Mutating a nanobody against acylphosphatase

The target is acylphosphatase from leotiomyceta: MALTRVRFRVHGTVQGVSFRAFTQKRATEYGVTGWVQNSPDGRVSPPSSMDNIDQASDTEQVEGEIQGEPDLVQKLLKDVDKGPRHAHVVKLEKSDIETQEDEQSFEIRR

The starting binder is a nanobody, numbered sequentially along its chain: QVQLVETGGGLVQPGGSLRLSCTASGFDSNVPLSTWYRQAPGKQRELVAVINPLVDYINYTDSVRGRFTISRDNTKNMVYLQMNSLKPEDTAVYYCNVGRTSSWGQGTQVTVSS

Here is the predicted structure of the unmutated complex.
Amino acid sequence: MALTRVRFRVHGTVQGVSFRAFTQKRATEYGVTGWVQNSPDGRVSPPSSMDNIDQASDTEQVEGEIQGEPDLVQKLLKDVDKGPRHAHVVKLEKSDIETQEDEQSFEIRR
Amino acid sequence: QVQLVETGGGLVQPGGSLRLSCTASGFDSNVPLSTWYRQAPGKQRELVAVINPLVDYINYTDSVRGRFTISRDNTKNMVYLQMNSLKPEDTAVYYCNVGRTSSWGQGTQVTVSS
């Protein structure tokens, strides 16, 4: 049983809904390390059919890396895929990456 | 500074049992996760067992599943590893870790030899 590390990116209505705090709390409870941040909105302008200026745009992104025992990493990924109460997750992308030595905590980045 | 002290190692015959203990000190509060690792000569340190009582999680590496049992006494800040049905391939120095600390104790030698 070796540690695993996963890079993830969540798409949807995921900013301004305490997503990063939710992720950090669950990671800390599991003993999983890594980081999470809001990704910059990469949209320069919406498509012309976006008459609804709903701030809950499905193009928002939260990204991070998580490391720990495989079962605990998967448990956190399931939490991230579900999201906190007011989030709407439409997509979760993930990939395995190389582990880091001596990572001790899960941090929120800005 | 975090201090980890492993005890309970020794020389046993195949099929024997040992119970390892780990005392952790210098920690601020409840840490959610405790682990046992082992390192045989010339090999990398490998994870053996993990326990997280906060989320009722226990797991083992496949080679020890069914033979080893990890447990934790949060009131005494102690972590244990009960090792039954020991095999020569279990020979290693055993280390505990608490809360993903980068500090390590001296470990405790387990030698399984006929």

All structures and changes in binding described here are computed, reflecting how a structure prediction model rates each variant's interface, and none is measured.

1. The first candidate changes binder Pro32 to Asn in CDR1, Asn52 to Val in CDR2 and Thr101 to Ser in CDR3. Predicted binding is stronger, and this becomes the working design. Asn32 and its neighbour Leu33 form backbone hydrogen bonds with target Glu29, possibly helped by removing the rigid proline. Val52 gives up hydrogen bonds to the backbone of target Glu29 and Tyr30 for hydrophobic contact with Leu72. Ser101 makes no lasting contact, and binder Arg100 loses its salt bridge to target Glu69.

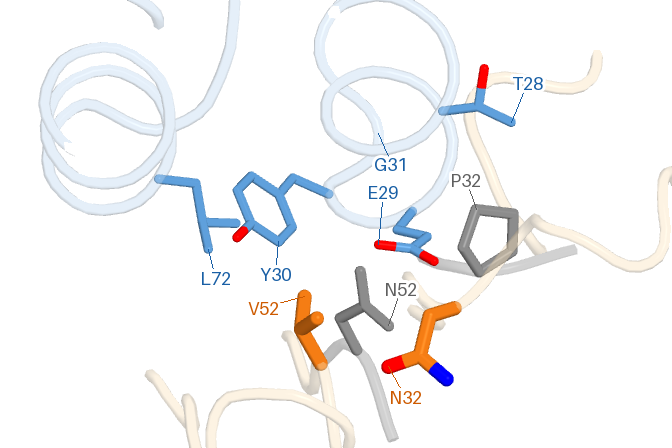
Asn52 to Val and Pro32 to Asn near target Glu29, Tyr30 and Leu72, with old side chains gray, new ones orange and target residues blue. Each close-up shows one of several predicted models, with close polar atoms joined by dashes; only those that persist from model to model count as bonds in the text.

2. Val31 to Arg and Leu33 to Thr in CDR1, with Val55 to Phe in CDR2, score far below the working design. No reliable complex is predicted. Leu33 and Val55 both rest against target Tyr30 beforehand, so a smaller polar group at one and a bulky ring at the other may disturb that packing.

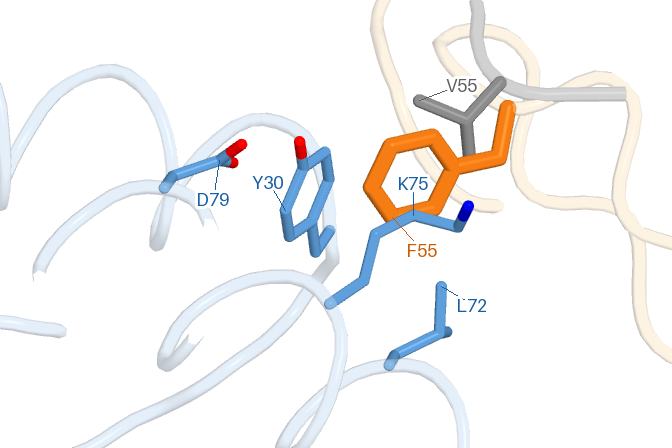
Val55 to Phe, overlaid on the earlier pose, near target Tyr30, Leu72 and Lys75.

3. Tyr57 to Arg in CDR2 and Arg100 to Phe in CDR3 are together expected to help, and both are carried forward. The binder shifts on the target. Arg57 keeps the contacts with target Asp71 and Leu72 and forms salt bridges with Glu69 and Asp71. Phe100 leaves the arginine's partners, target Gly31, Thr33 and Gln104, to lie against Leu3, Gln67, Gly68 and Thr99, while its backbone bonds to that of Asp102. The gain plausibly comes from placing charge beside acids and a ring on an uncharged patch, although the backbone pairing with target Glu29 is lost.

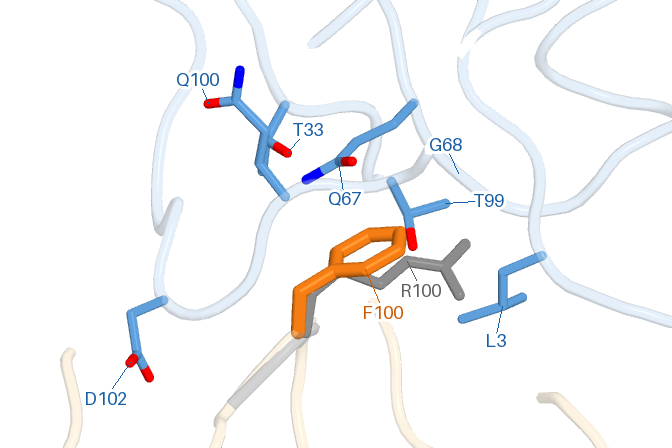
Arg100 to Phe near target Leu3, Gln67, Gly68 and Thr99, with the old binder overlaid on the new pose.

4. With Leu33 to Tyr, Arg57 to Gln and Ser101 to Thr, predicted binding is much weaker. The model cannot place this candidate with confidence. Glutamine cannot reproduce the salt bridges to target Glu69 and Asp71, and tyrosine may be too large where Leu33 meets target Gly68.

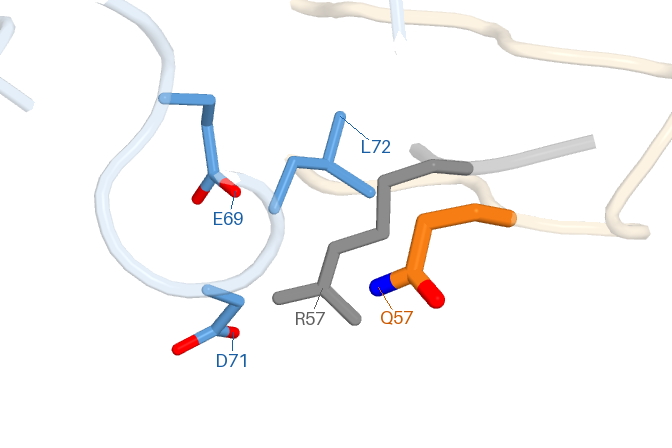
Arg57 to Gln beside target Glu69, Asp71 and Leu72.

5. Thr35 to Ile in CDR1, paired with Val55 to Phe, is expected to hurt badly. Again no dependable pose emerges. Thr35 only grazes target Leu3, whereas Val55 sits against Glu29, Tyr30 and Leu72. Phe55 is shared with candidate 2, which suggests crowding there without proving it.

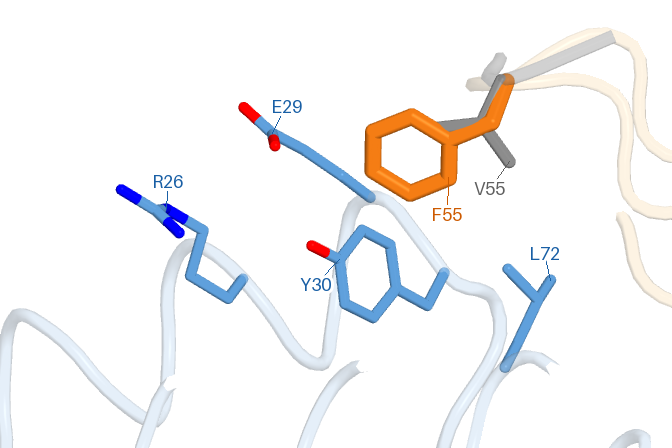
Val55 to Phe, overlaid on the earlier pose, near target Glu29, Tyr30 and Leu72.

6. Ser34 to Met in CDR1 and Pro53 to Ser in CDR2 leave predicted binding essentially unchanged. Neither position holds a contact with the target before or after, which probably explains the tolerance. The working design stays as it is.

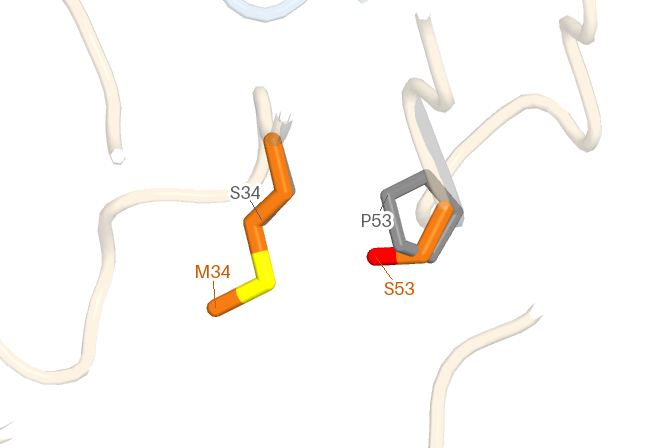
Ser34 to Met and Pro53 to Ser, with no target residue close enough to draw.

7. The candidate with Val55 to Leu and Phe100 to Tyr scores far below the working design. Although both mutations are conservative, its placement on the target is uncertain. Each enlarges an interface side chain, one beside target Tyr30 and the other beside Gln67 and Gly68, and either site may have little room to spare.

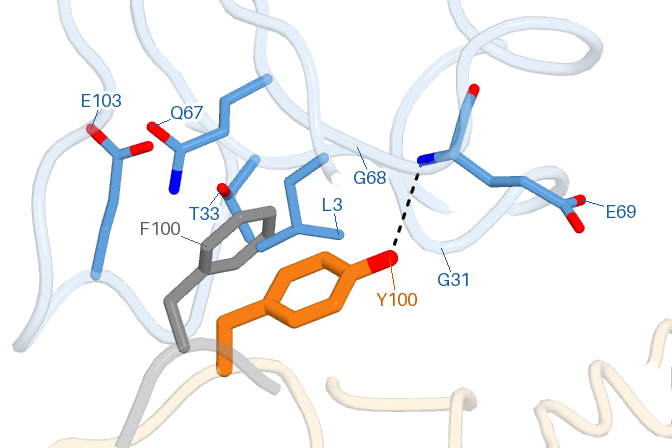
Phe100 to Tyr near target Leu3, Gln67 and Gly68.

8. Asn32 to Asp, Val50 to Ile in CDR2 and Ser102 to Thr in CDR3 greatly weaken predicted binding. No convincing complex remains. Asp32 would bring a negative charge to where asparagine bonds to the backbone of target Glu29. The other mutations add bulk where Val50 touches target Glu69 and Ser102 bonds to target Asp102.

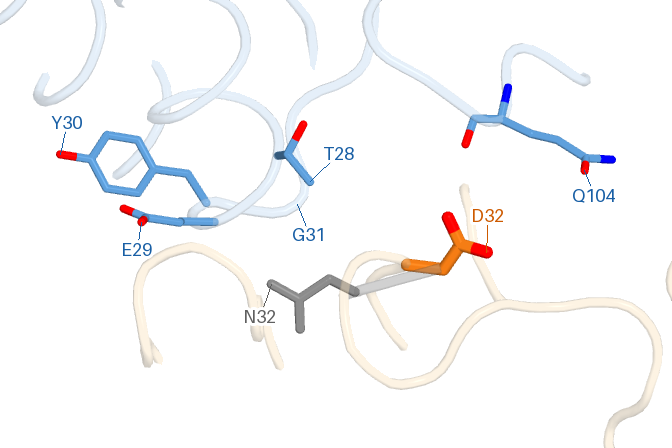
Asn32 to Asp, overlaid on the earlier pose, near target Thr28, Glu29 and Gly31.

9. Ser34 to Met, Leu54 to Lys in CDR2 and Arg57 to Tyr score above the working design and replace it. The restored Tyr57 exchanges salt bridges for hydrogen bonds to target Glu69 and Asp71, still touching Leu72. Lys54 settles against target Glu29, which leucine only brushed, and the opposite charges may suit each other, although no salt bridge appears. Met34 stays out of contact. Position 57 therefore seems not to require a charge.

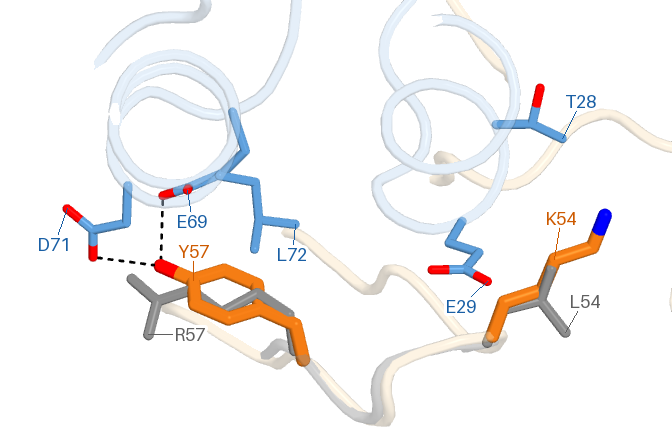
Arg57 to Tyr and Leu54 to Lys near target Glu29, Glu69, Asp71 and Leu72.

10. Predicted binding falls steeply with Val55 to His, Tyr57 to Lys and Phe100 to Leu. The candidate has no trustworthy pose. It alters the contacts with target Tyr30, the Glu69 and Asp71 pair, and the Leu3 patch all at once, so the loss cannot be assigned to one mutation.

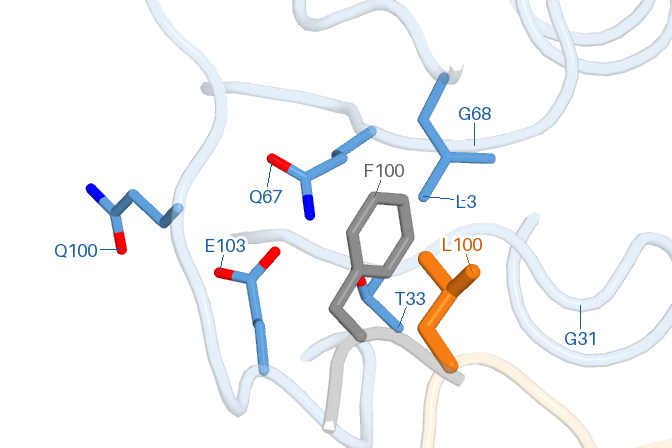
Phe100 to Leu near target Leu3, Gln67 and Gly68.

11. Tyr57 to Leu with Phe100 to Tyr is expected to hurt. Leu57 still touches target Glu69 and Leu72, but its side chain cannot hydrogen bond to the acids. Tyr100 gains hydrogen bonds to the backbone of target Gln67 and Gly68 while losing contact with Thr99. The new bonds apparently fail to make up for what is lost.

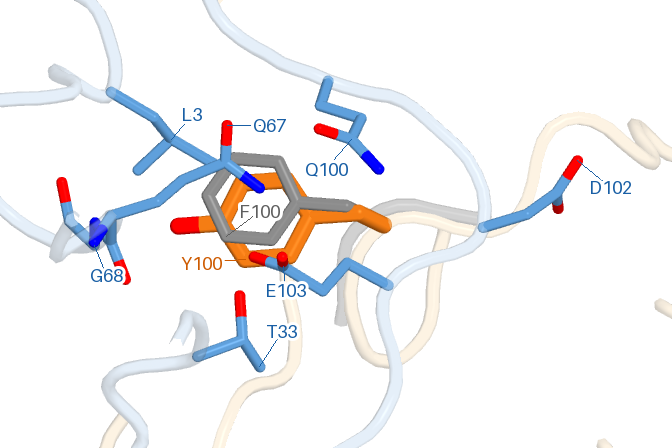
Phe100 to Tyr near target Leu3, Thr33, Gln67 and Gly68.

12. Tyr57 to Phe, Asn59 to Tyr in CDR2 and Phe100 to Val score far below the working design. Phe57 preserves the packing but lacks the hydroxyl that bonds to target Glu69 and Asp71. Tyr59 loses the asparagine's bond to Glu69 and its contact with Met1. The short Val100 no longer reaches target Gly68 or Thr99. Lost polar bonds and reduced coverage may both contribute.

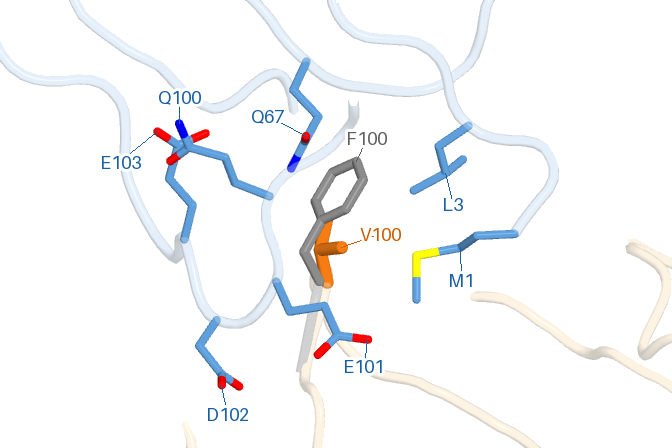
Phe100 to Val near target Leu3, Gln67 and Asp102.

13. Leu33 to Lys, Val50 to Gly and Val55 to Ile make predicted binding much weaker. In a shifted pose, Lys33 forms a salt bridge with target Glu69, but Gly50 has no side chain to meet Met1 and Glu69. Ile55 keeps target Tyr30 and trades Glu29 for Lys75, while binder Lys54 comes close to the like-charged target Lys25. A new salt bridge does not guarantee a better predicted interface.

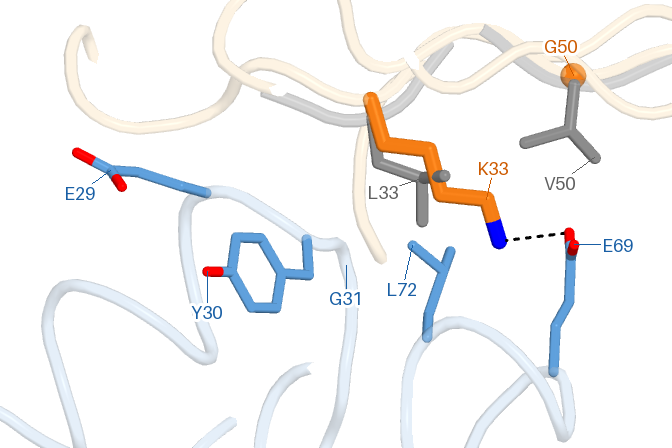
Leu33 to Lys and Val50 to Gly near target Glu29, Tyr30 and Glu69, with the old binder overlaid on the new pose.

14. Asn32 to Phe and Phe100 to Arg are expected to hurt considerably. The binder moves, and Phe32 leans on target Glu29 without the asparagine's bonds to the backbone of Thr28 and Glu29. Arg100 bonds to the backbone of target Gly31 but abandons the Leu3 patch, which binder Leu47 also leaves. A salt bridge from binder Lys54 to target Glu29 seems insufficient compensation.

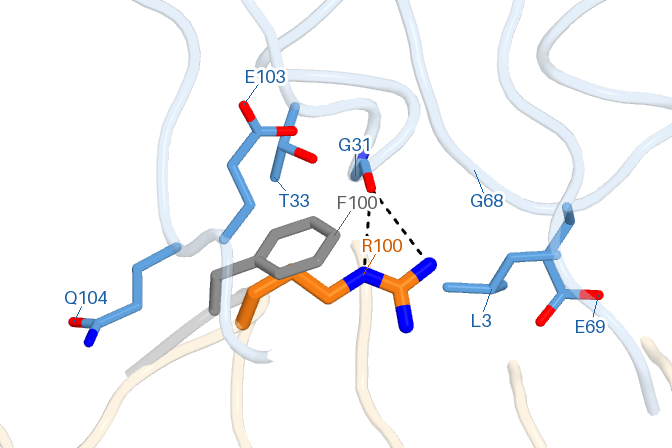
Phe100 to Arg near target Leu3, Gly31 and Thr33, with the old binder overlaid on the new pose.

15. The candidate carrying Leu33 to Tyr and Ser101 to Ala scores far lower than the working design. Tyr33 presses on target Gly31, while binder Asn32 loses that contact and its bond to the backbone of target Thr28. Position 101 hardly meets the target in either form. The ring may displace its neighbour, but binder Phe100 gains contacts, and the size of the drop is not fully explained.

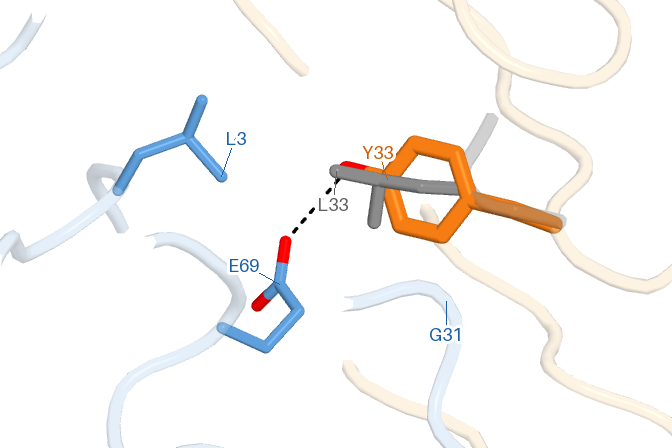
Leu33 to Tyr near target Leu3, Gly31 and Glu69.

16. Tyr57 to His and Phe100 to Met score about level with the working design, which is retained. His57 still bonds to target Glu69 and touches Leu72, and binder Asn59 takes up a bond to target Asp71. Met100 covers target Leu3, Gln67 and Thr99, much as the ring does. Both substitutes appear to preserve the essential chemistry.

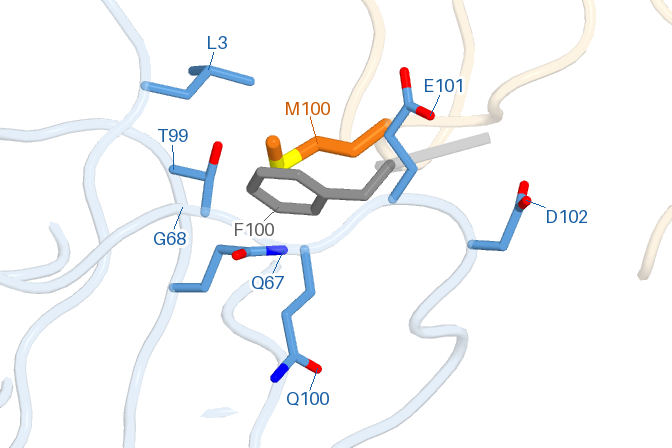
Phe100 to Met near target Leu3, Gln67 and Thr99.

Candidate 9 is the best design overall, with a confidently modelled interface and predicted binding far stronger than at the start. It carries Pro32 to Asn, Ser34 to Met, Asn52 to Val, Leu54 to Lys, Arg100 to Phe and Thr101 to Ser.

Its sequence is: QVQLVETGGGLVQPGGSLRLSCTASGFDSNVNLMTWYRQAPGKQRELVAVIVPKVDYINYTDSVRGRFTISRDNTKNMVYLQMNSLKPEDTAVYYCNVGFSSSWGQGTQVTVSS

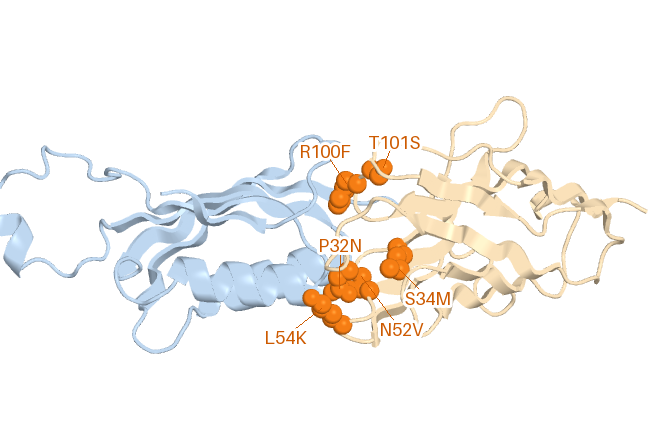
The final complex, with the target pale blue, the binder pale orange and side chains that differ from the start as orange spheres.

Because every candidate combines mutations, preferences at single positions remain inferences. The predictions favor a large nonpolar side chain at binder position 100, Phe or Met, covering target Leu3, Gln67 and Thr99. At position 57 they favor one that both hydrogen bonds to target Glu69 or Asp71 and reaches Leu72, as Tyr and His do, supported by binder Asn59. Binder Asn32 suits the backbone of target Thr28 and Glu29, with Lys54 nearby, and compact valines at 52 and 55 suit target Tyr30. Binder Leu47, Val50 and Thr61 hold the target's N-terminus, while Ser102 bonds to target Asp102.

The predictions argue against enlarging Val55, replacing Leu33, Asn32 or Val50, removing the hydrogen-bonding group at 57, or placing a short or charged side chain at 100.